# Mutating a minibinder against a bacterial 3-keto-disaccharide hydrolase domain-containing protein

The target is a bacterial 3-keto-disaccharide hydrolase domain-containing protein.

Target sequence: MRYFLSRAFSLAAVAVVSLTLSARAADPAPVSGVDAVVKKLPATEKPIHLFDGKDLDGWDGAKEYWSVQDGAIRGANTSPVPSSTYLFTKDSYRNFRLLLEVKQTRSPKHSPMHSAVAVLGERFTDKGDNAHGFKGPLVMFCNDWGVWDAHRRNRVAPGGAGGKLEKVGEWNLIEVLAVGNHIRCAANGGLVFDFTDKPEMLKESPIGLQLHANGQPQEFLFRGLVLTKDPEDKLVTAKDEAKP

Starting minibinder, 71 residues: MTEDERREAKRRRIRYLIAQILGFARRNFSPAEQKVIEKAIRSILNDEYIDLDEQIRRLLALLAELRRARR

Structure prediction before any mutation:
């Protein structure tokens, strides 16, 4: 916190200037994990690219936190985030497959830094002044996995193998498959959870990317962000396991 | 003491710490800095992933940091 008080007032200007220098010229041009999965989708599933790699047209979120950097959506803060805030799609979805990659670029050792995809709930103005709040299921990743139901039931599904599947500080391939009241998540080719909710708890809603309520600086990058409607009820990046 | 009574005691302690932090902030920091401090308090209280004990730890750490920063 000490660096927030003196650094928040000066770092806001410096952080804007000092961002995005990376040694990219030596790396091979990577094939996005999402691009590879899109080529394998069932022929009946037509990909919707929620993000074009260039700007946030079609997205709604607080502009002080959300930007585009090197073909990725960037969620970051330089001063405390007083309540969890989301970058929302324009349209709402219910029966879908969502493919994305996520990378946490700040150290998790000294902050409970995590993020989530908000699904199947509702937007609201949180605490009277956060126009980008969300109430409902959060498919969590990075440092904490599973399903959290914000403002209602807390944790409703455990994170399973998510911690063992996570590539800390690297791009993680995430698949969220939501068909009816059945929500599955795969990470990096493995099943994280298989959760069936009560139908009355779920609503068609925008997809939201989370920046968590946190007193510490955070940074998450998101790319790919491909959705298909009315998908086949089967994961494509991991094998379904027999359910208990 | 019951588990409910323990939780209530922690909530009272949290309210007291918030009052101490805000009082110290009003006496020692600019209005703009007070807004940053208020956001830090809200981020602690609104973090869905921490329990009351962790809220207390973070509020104590915030107060200690504010006292150091005044110097």
């Amino acid at each position: 916190m000490r660096y927030f008080l003196s650094r928040a007032f000066s770092l806001a200007a410096v952080a804007v200037v000092s961002l995005t220098l990376s040694a990219r010229a030596a790396d091979p041009a990577p094939v996005s994990g999402v691009d590879a999965v899109v080529k394998k989708l069932p022929a009946t599933e037509k990909p919707i690219h929620l993000f074009d790699g260039k700007d946030l047209d079609g997205w709604d979120g607080a502009k002080e936190y959300w930007s585009v950097q090197d073909g990725a959506i960037r969620g970051a803060n330089t001063s405390p985030v007083p309540s969890s805030t989301y970058l929302f799609t324009k349209d709402s979805y219910r029966n879908f497959r969502l493919l994305l990659e996520v990378k946490q670029t700040r150290s998790p050792k000294h902050s409970p830094m995590h993020s989530a995809v908000a699904v199947l709930g509702e937007r609201f103005t949180d605490k009277g002044d956060n126009a980008h709040g969300f109430k409902g299921p959060l498919v969590m990743f990075c440092n904490d996995w599973g399903v959290w139901d914000a403002h209602r039931r807390n944790r409703v599904a455990p994170g399973g193998a998510g911690g063992k599947l996570e590539k800390v500080g690297e791009w993680n391939l995430i698949e969220v498959l939501a068909v009816g009241n059945h929500i599955r998540c795969a990470a990096n080719g493995g099943l994280v959870f298989d959760f069936t909710d009560k139908p009355e708890m779920l609503k068609e809603s925008p997809i939201g990317l989370q920046l968590h309520a946190n007193g510490q600086p955070q940074e998450f990058l998101f790319r790919g962000l491909v959705l298909t409607k009315d998908p086949e009820d089967k994961l494509v990046t991991a094998k379904d396991e027999a359910k208990p | 003491m019951t588990e409910d009574e323990r939780r209530e005691a922690k909530r009272r302690r949290i309210r007291y710490l918030i009052a101490q932090i805000l009082g110290f902030a009003r006496r020692n920091f600019s209005p703009a800095e007070q807004k940053v401090i208020e956001k830090a308090i809200r981020s602690i209280l609104n973090d869905e992933y921490i329990d009351l004990d962790e809220q207390i730890r973070r509020l104590l750490a915030l107060l200690a940091e504010l006292r150091r920063a005044r110097r």

Every structure and outcome here comes from computational prediction, and none is measured in an assay.

Variant 1. The binder mutations K39→L, D47→H and Y49→N rank lower than the starting design, which serves as the parent. They remove a positive charge from helix 2, and a negative charge and a large aromatic ring from the loop after it. Neither design is placed reliably on the target, so contacts cannot explain the drop.

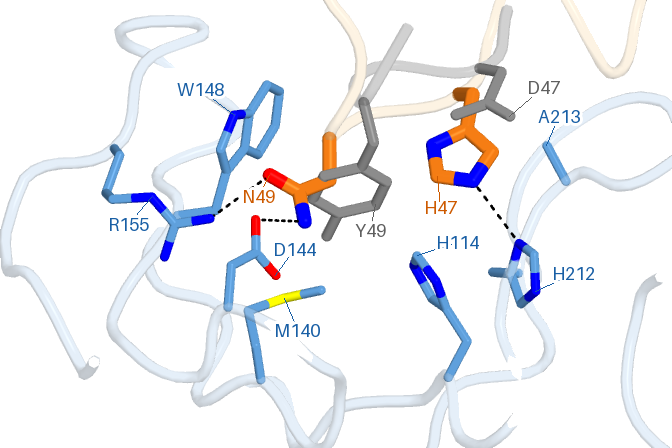
Binder mutations Y49→N and D47→H, with old side chains in gray, new ones in orange, and target residues including H114, M140, W148 and H212 in blue. These views use one predicted model apiece and draw its polar contacts as dashes; some don't hold up in repeat predictions, and the text doesn't count them.

Variant 2. With E33→Q, R42→F and R58→Q, the modelled interaction gets weaker. Three charged side chains on binder helices 2 and 3 become neutral, one of them aromatic. Phenylalanine generally needs a nonpolar surface to rest against, and there is no trustworthy pose to show whether it finds one.

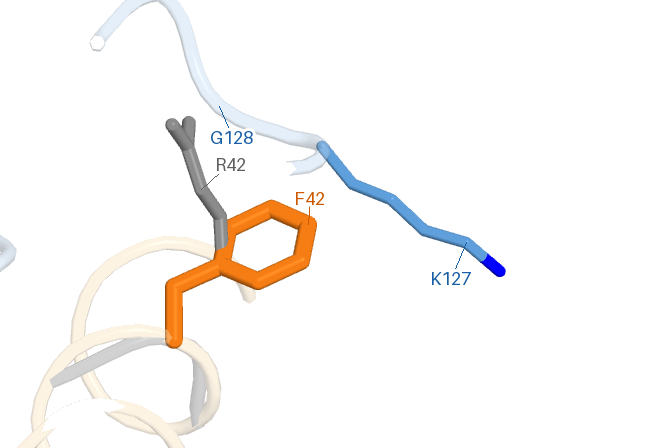
Binder mutation R42→F near target K127 and G128, with the parent superimposed on the variant's pose.

Variant 3. Combining S43→A, E48→A and Y49→Q gives a poorer predicted binder. Alanine usually suits a helical site such as binder position 43, but the loop loses a carboxylate and its tyrosine ring at the same time. The binding geometry is uncertain, and these effects cannot be separated.

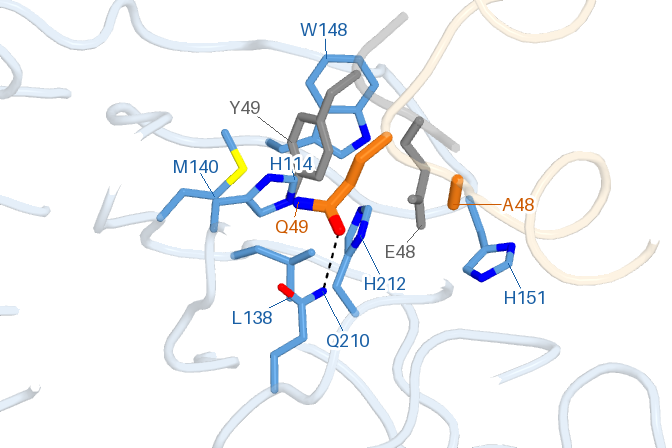
Binder mutations Y49→Q and E48→A, with target residues including H114, M140, W148 and H151.

Variant 4. The set A40→R, S43→A and Y49→K underperforms in silico. It adds two long, positively charged side chains to the binder, one in place of a small helical residue and one in place of the loop tyrosine. No dependable contacts are available to say which is at fault.

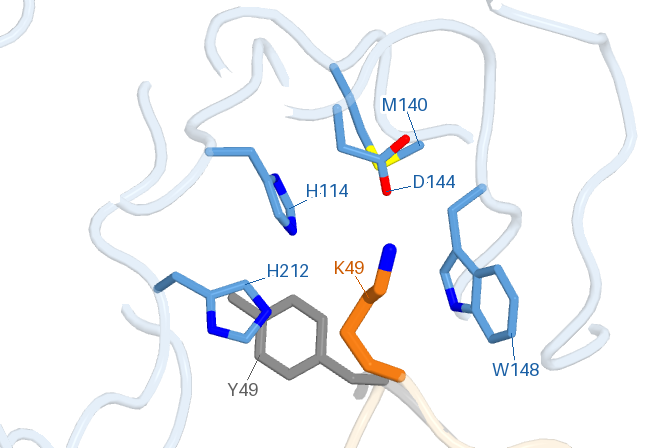
Binder mutation Y49→K among target H114, M140, D144, W148 and H212, with the parent overlaid on the variant's pose.

Variant 5. Together, R42→K, N46→L and D47→Q are predicted to be harmful. Binder position 42 keeps its charge, while the end of helix 2 loses a hydrogen-bonding amide and the loop loses an acid. The complex is too poorly defined to reveal any partners for those groups.

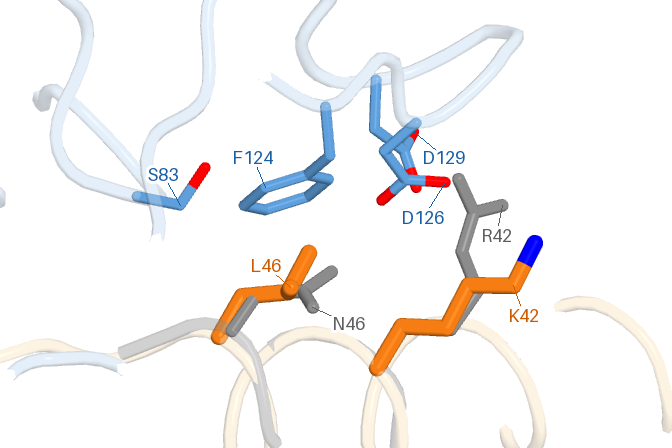
Binder mutations N46→L and R42→K near target S83, F124, D126 and D129, with the parent aligned to the variant's pose.

Variant 6. A design carrying D47→R, E48→K and E65→D ranks below the parent. Two adjacent negative charges in the binder loop turn positive, and an acid on helix 3 gets shorter. This substantial electrostatic change leaves the binder without a settled position on the target.

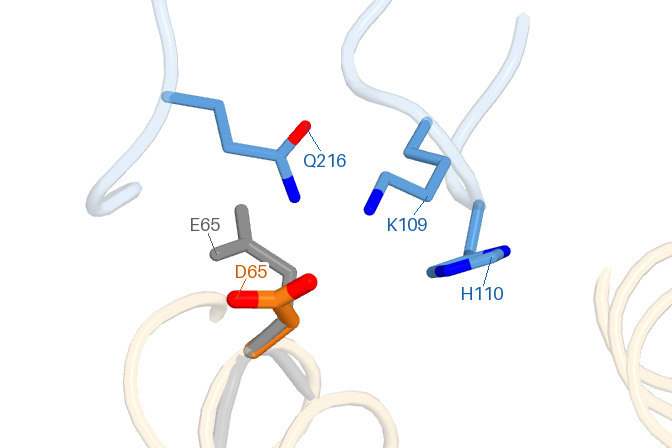
Binder mutation E65→D beside target K109, H110 and Q216, with the parent superimposed on the variant's pose.

Variant 7. Introducing E33→Q, S43→D and E65→A weakens the modelled interaction. The binder gives up two glutamates and gains an aspartate in helix 2. Aspartate is a poor helix former and costly to bury, although without a credible pose that remains only a possible cause.

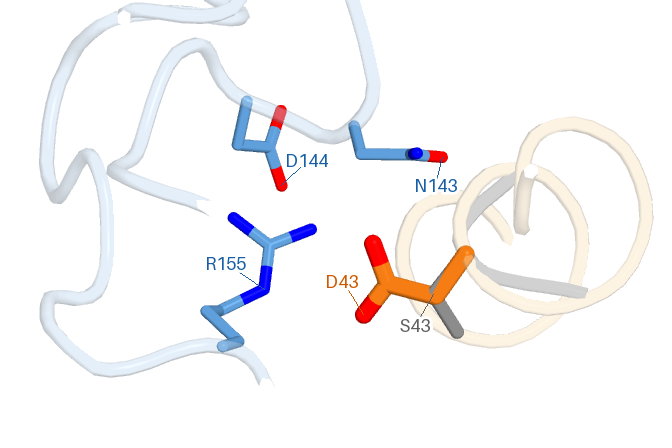
Binder mutation S43→D with target N143, D144 and R155, the parent being overlaid on the variant's pose.

Variant 8. The mutations A32→G, K39→S and R42→E make a poorer predicted binder. All lie in binder helix 2, which becomes more negative and, with glycine, perhaps more flexible. The prediction is too uncertain to tie the loss to any contact.

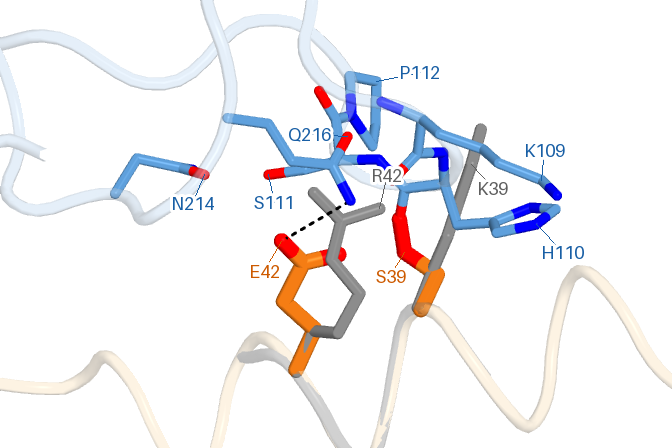
Binder mutations K39→S and R42→E near target residues including K109, H110 and N214, with the parent aligned to the variant's pose.

Variant 9. With S43→L, N46→S and E65→L, the design underperforms the parent in silico. Two polar sites on the binder's helices become leucines, and the side chain at 46 shrinks. The extra hydrophobic surface does not produce a well-defined complex.

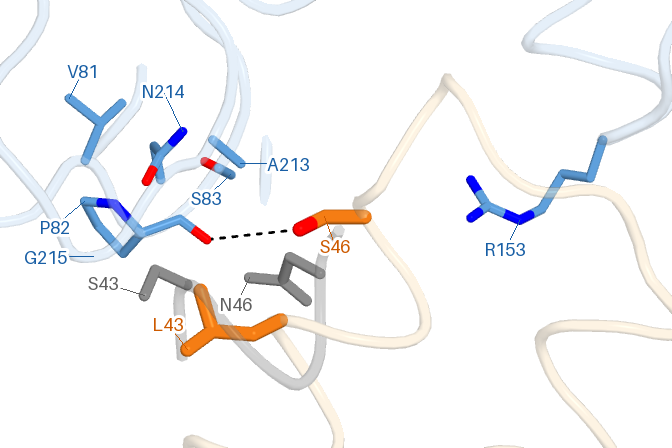
Binder mutations S43→L and N46→S, with target residues including P82, S83 and N214.

Variant 10. The combination R42→E, E48→Y and Y49→F ranks lower. The binder loop now carries two neighboring aromatic rings, and helix 2 has the same charge reversal as in variant 8. Placement is again unreliable, and the result judges only the three mutations as a group.

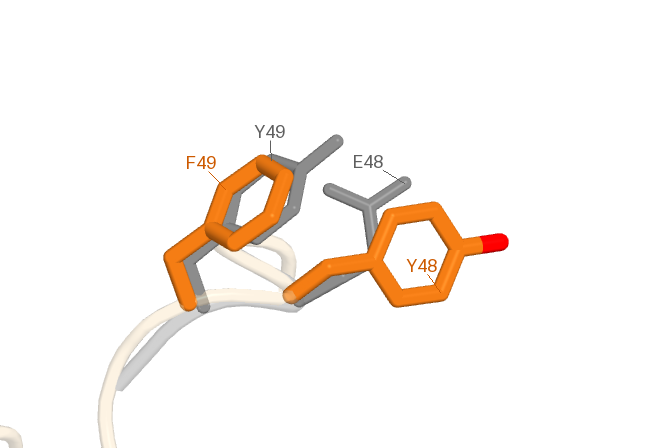
Binder mutations Y49→F and E48→Y, with the parent overlaid on the variant's pose and no target residue near enough to draw.

Variant 11. Pairing E48→R with Y49→G is predicted to be harmful. One binder loop residue reverses its charge and the next loses its side chain altogether. Glycine may loosen the loop as well as remove packing surface, but there are no reliable contacts to test that idea.

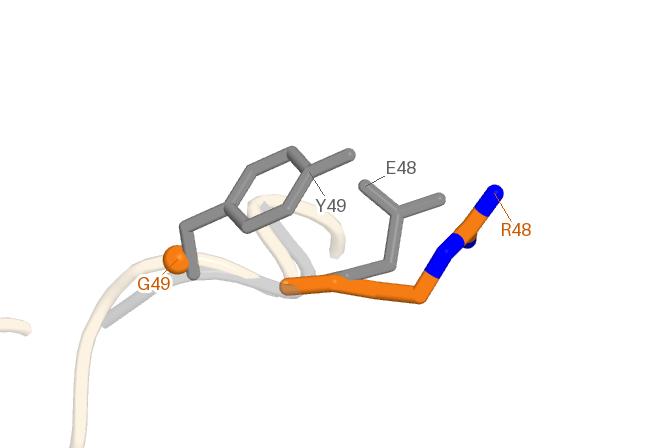
Binder mutations Y49→G and E48→R, with the parent superimposed on the variant's pose and no target residue within drawing range.

Variant 12. After N46→F, E48→D and L62→A, the modelled interaction is weaker. The binder gains a ring at the end of helix 2, shortens a loop acid and loses hydrophobic bulk from helix 3. That last change could disturb packing between its helices, though the uncertain complex leaves the cause open.

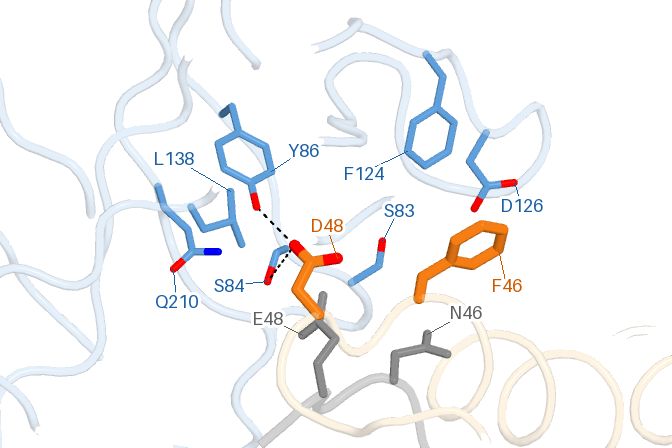
Binder mutations E48→D and N46→F, with target residues including S83, S84, Y86 and Q210.

Variant 13. The trio A40→F, R42→I and E48→L ranks below the parent, which is still the starting design. All three make binder helix 2 or its loop more hydrophobic. As in variant 9, a greasier surface fails to settle the binder in one place.

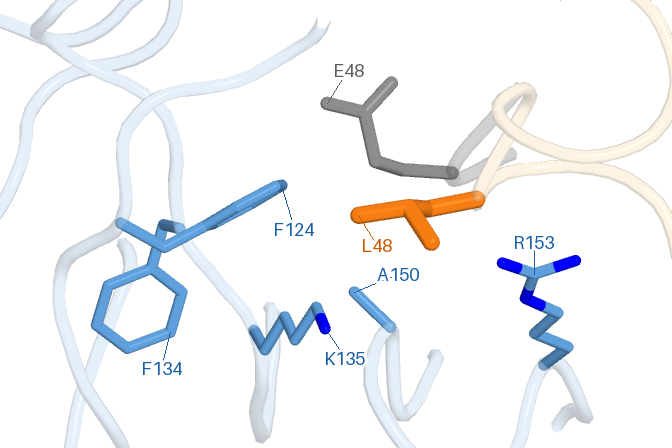
Binder mutation E48→L near target residues including F124, F134 and A150, with the parent aligned to the variant's pose.

Variant 14. With S43→A, A61→E and L66→V, the design outperforms the parent in silico, and all three mutations are carried forward. There is now a pose reliable enough to read. Binder A43 rests against target N214, while E61 and V66 on helix 3 only graze target M1 and L5, respectively. A small, helix-favoring side chain plausibly lets helix 2 approach the target loop, but no variant isolates it. The same alanine appears in variants 3 and 4, which both also replace binder Y49. Here that tyrosine lies against target H114, M140, W148 and H212, so its loss may have outweighed any benefit in those designs.

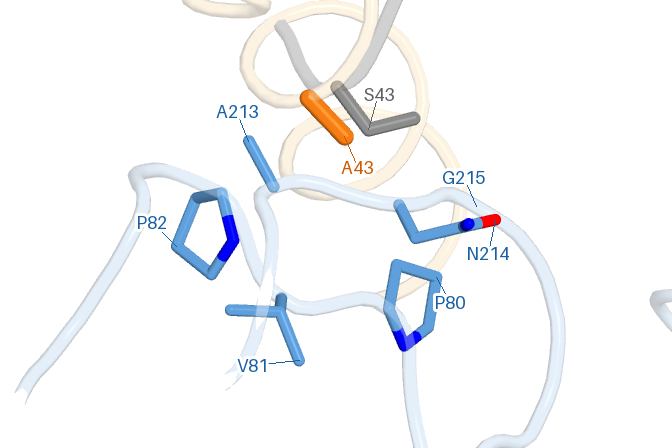
Binder mutation S43→A with target P80, V81, P82, A213, N214 and G215.

Variant 15. Applying N46→S, E48→L and E61→D to the new parent gives a far poorer predicted binder. In the parent, binder N46 hydrogen-bonds to the backbone of target P82 and to target S83, against which it also packs. Binder E48 hydrogen-bonds to target S84 and Q210, whereas binder E61 merely brushes target M1. The variant has no dependable pose. Serine may be too short to stand in for asparagine, and a leucine side chain cannot hydrogen-bond, so lost polar contacts are a reasonable explanation.

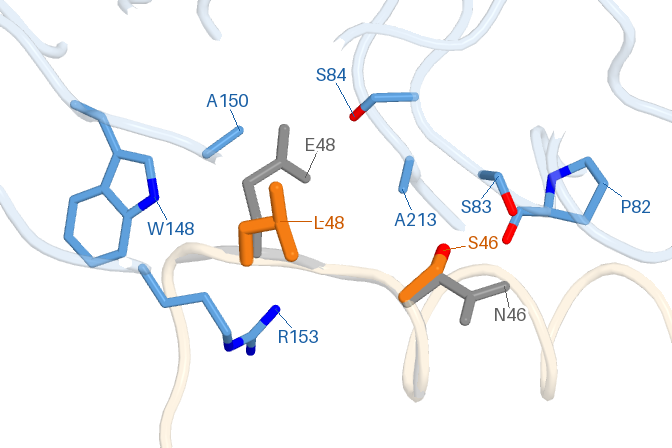
Binder mutations E48→L and N46→S near target residues including P82, S83 and S84, with the variant overlaid on the parent's pose.

Variant 16. The pair A43→L and E65→L makes the modelled interaction much weaker. In the parent, binder A43 meets target N214 and binder E65 lies against target R2, but with the leucines the placement becomes uncertain. Leucine may be too bulky for the close approach at 43, and removing the acid beside a target arginine may also cost something. Variant 9 contains both leucines too, so it cannot distinguish these possibilities.

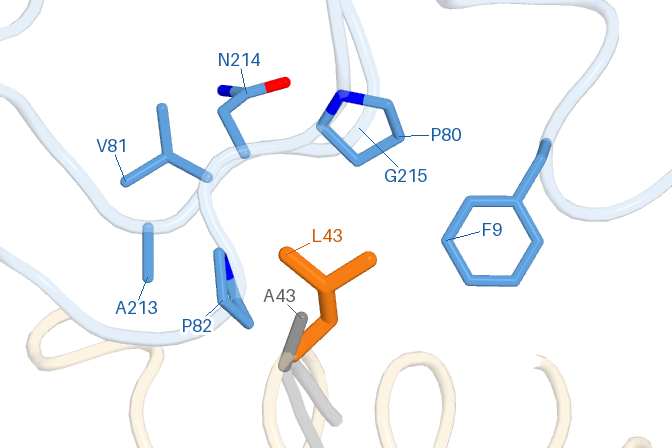
Binder mutation A43→L, with target residues including P80, P82, A213 and N214.

Variant 17. The set R7→K, Y49→F and R68→E ranks far higher and becomes the parent. Binder F49 keeps the tyrosine's contacts with target H114, M140, W148 and H212, giving up only the hydrogen bond to target Q210. This largely aromatic and nonpolar patch seems to suit a ring without needing its hydroxyl. On helix 3, binder R68 sits close to the similarly charged target R2 in the old design. Its replacement E68 makes only slight contact there, which suggests relief of repulsion more than a new attraction. Binder position 7, on helix 1, has no consistent target contact before or after. Elsewhere, binder E33, V36 and N46 gain packing against target L5, M1 and K127, respectively. No single mutation can claim the gain, and Y49→F also occurs in the lower-ranked variant 10.

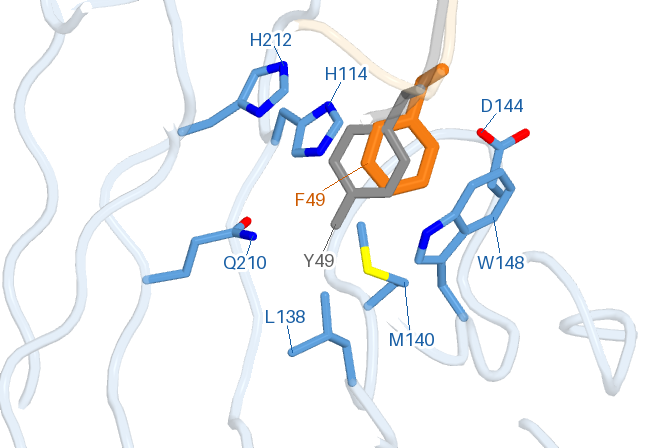
Binder mutation Y49→F among target residues including H114, M140, W148, Q210 and H212.

Variant 18. Adding E33→Q and I44→V is predicted to be helpful, and both are kept. On helix 2, binder position 33 shifts its packing from target L5 to A8, while position 44 has no persistent target contact in either form. A neutral amide may sit more comfortably than an acid against this nonpolar stretch, although E33→Q does not rescue variants 2 or 7. Binder V36 loses its contact with target M1, and binder E65 loses a hydrogen bond to that residue's backbone, so the contacts do not fully explain the improvement.

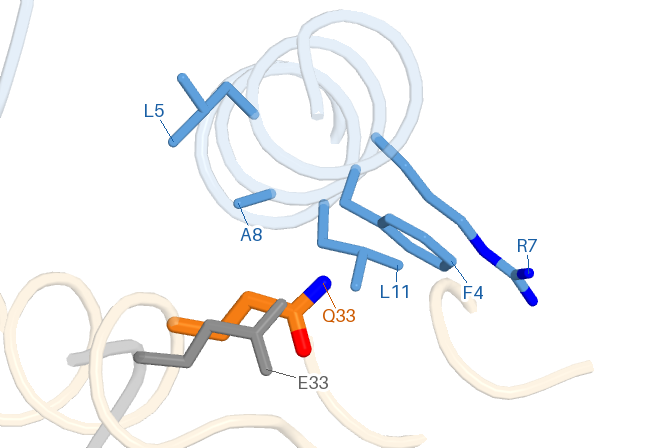
Binder mutation E33→Q with target F4, L5, R7, A8 and L11.

Variant 18 is the best design overall, ranking far above the start and forming a confidently predicted interface. It carries R7→K, E33→Q, S43→A, I44→V, Y49→F, A61→E, L66→V and R68→E.

Final sequence: MTEDERKEAKRRRIRYLIAQILGFARRNFSPAQQKVIEKAIRAVLNDEFIDLDEQIRRLLELLAEVREARR

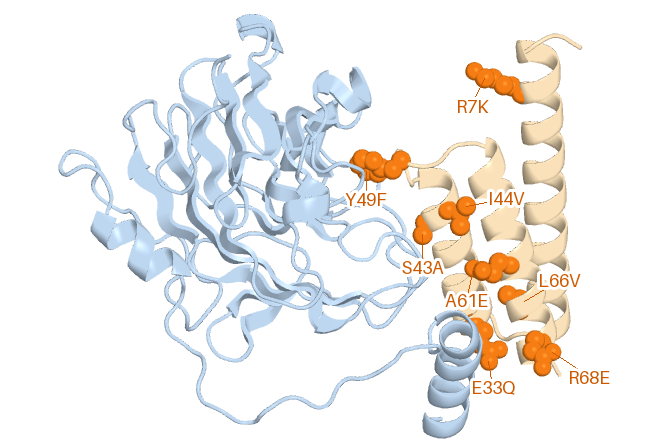
The whole final complex, with the target in pale blue, the binder in pale orange and side chains that differ from the start as orange spheres.

The predictions favor a binder that meets this target's loops mainly through helix 2 and the loop that follows it. At binder position 49 they favor an aromatic ring, phenylalanine in the best design, against target H114, M140, W148 and H212. Along helix 2 they favor small side chains where the chains come close, with A43 against target N214, and V36 and A40 against target P80. Binder K39 lies across target P80 and P82, and the neutral Q33 meets target A8.

Polar groups surround this packing in the favored design. Binder N46 hydrogen-bonds to the backbone of target P82, and binder D47 to target H212, while binder E48 packs against target A150. Binder R42 forms a salt bridge with target D129. From helix 3, E61 forms another with target K109, and R58 rests on target H110.

Because every variant changes several residues, the things to avoid are inferences. The predictions disfavor sets that remove the ring at binder position 49, put leucine or aspartate at 43, or replace R42, N46, D47 or E48. They also suggest avoiding a positive charge at binder position 68, near target R2, and give no support to simply making the binder's surface more hydrophobic.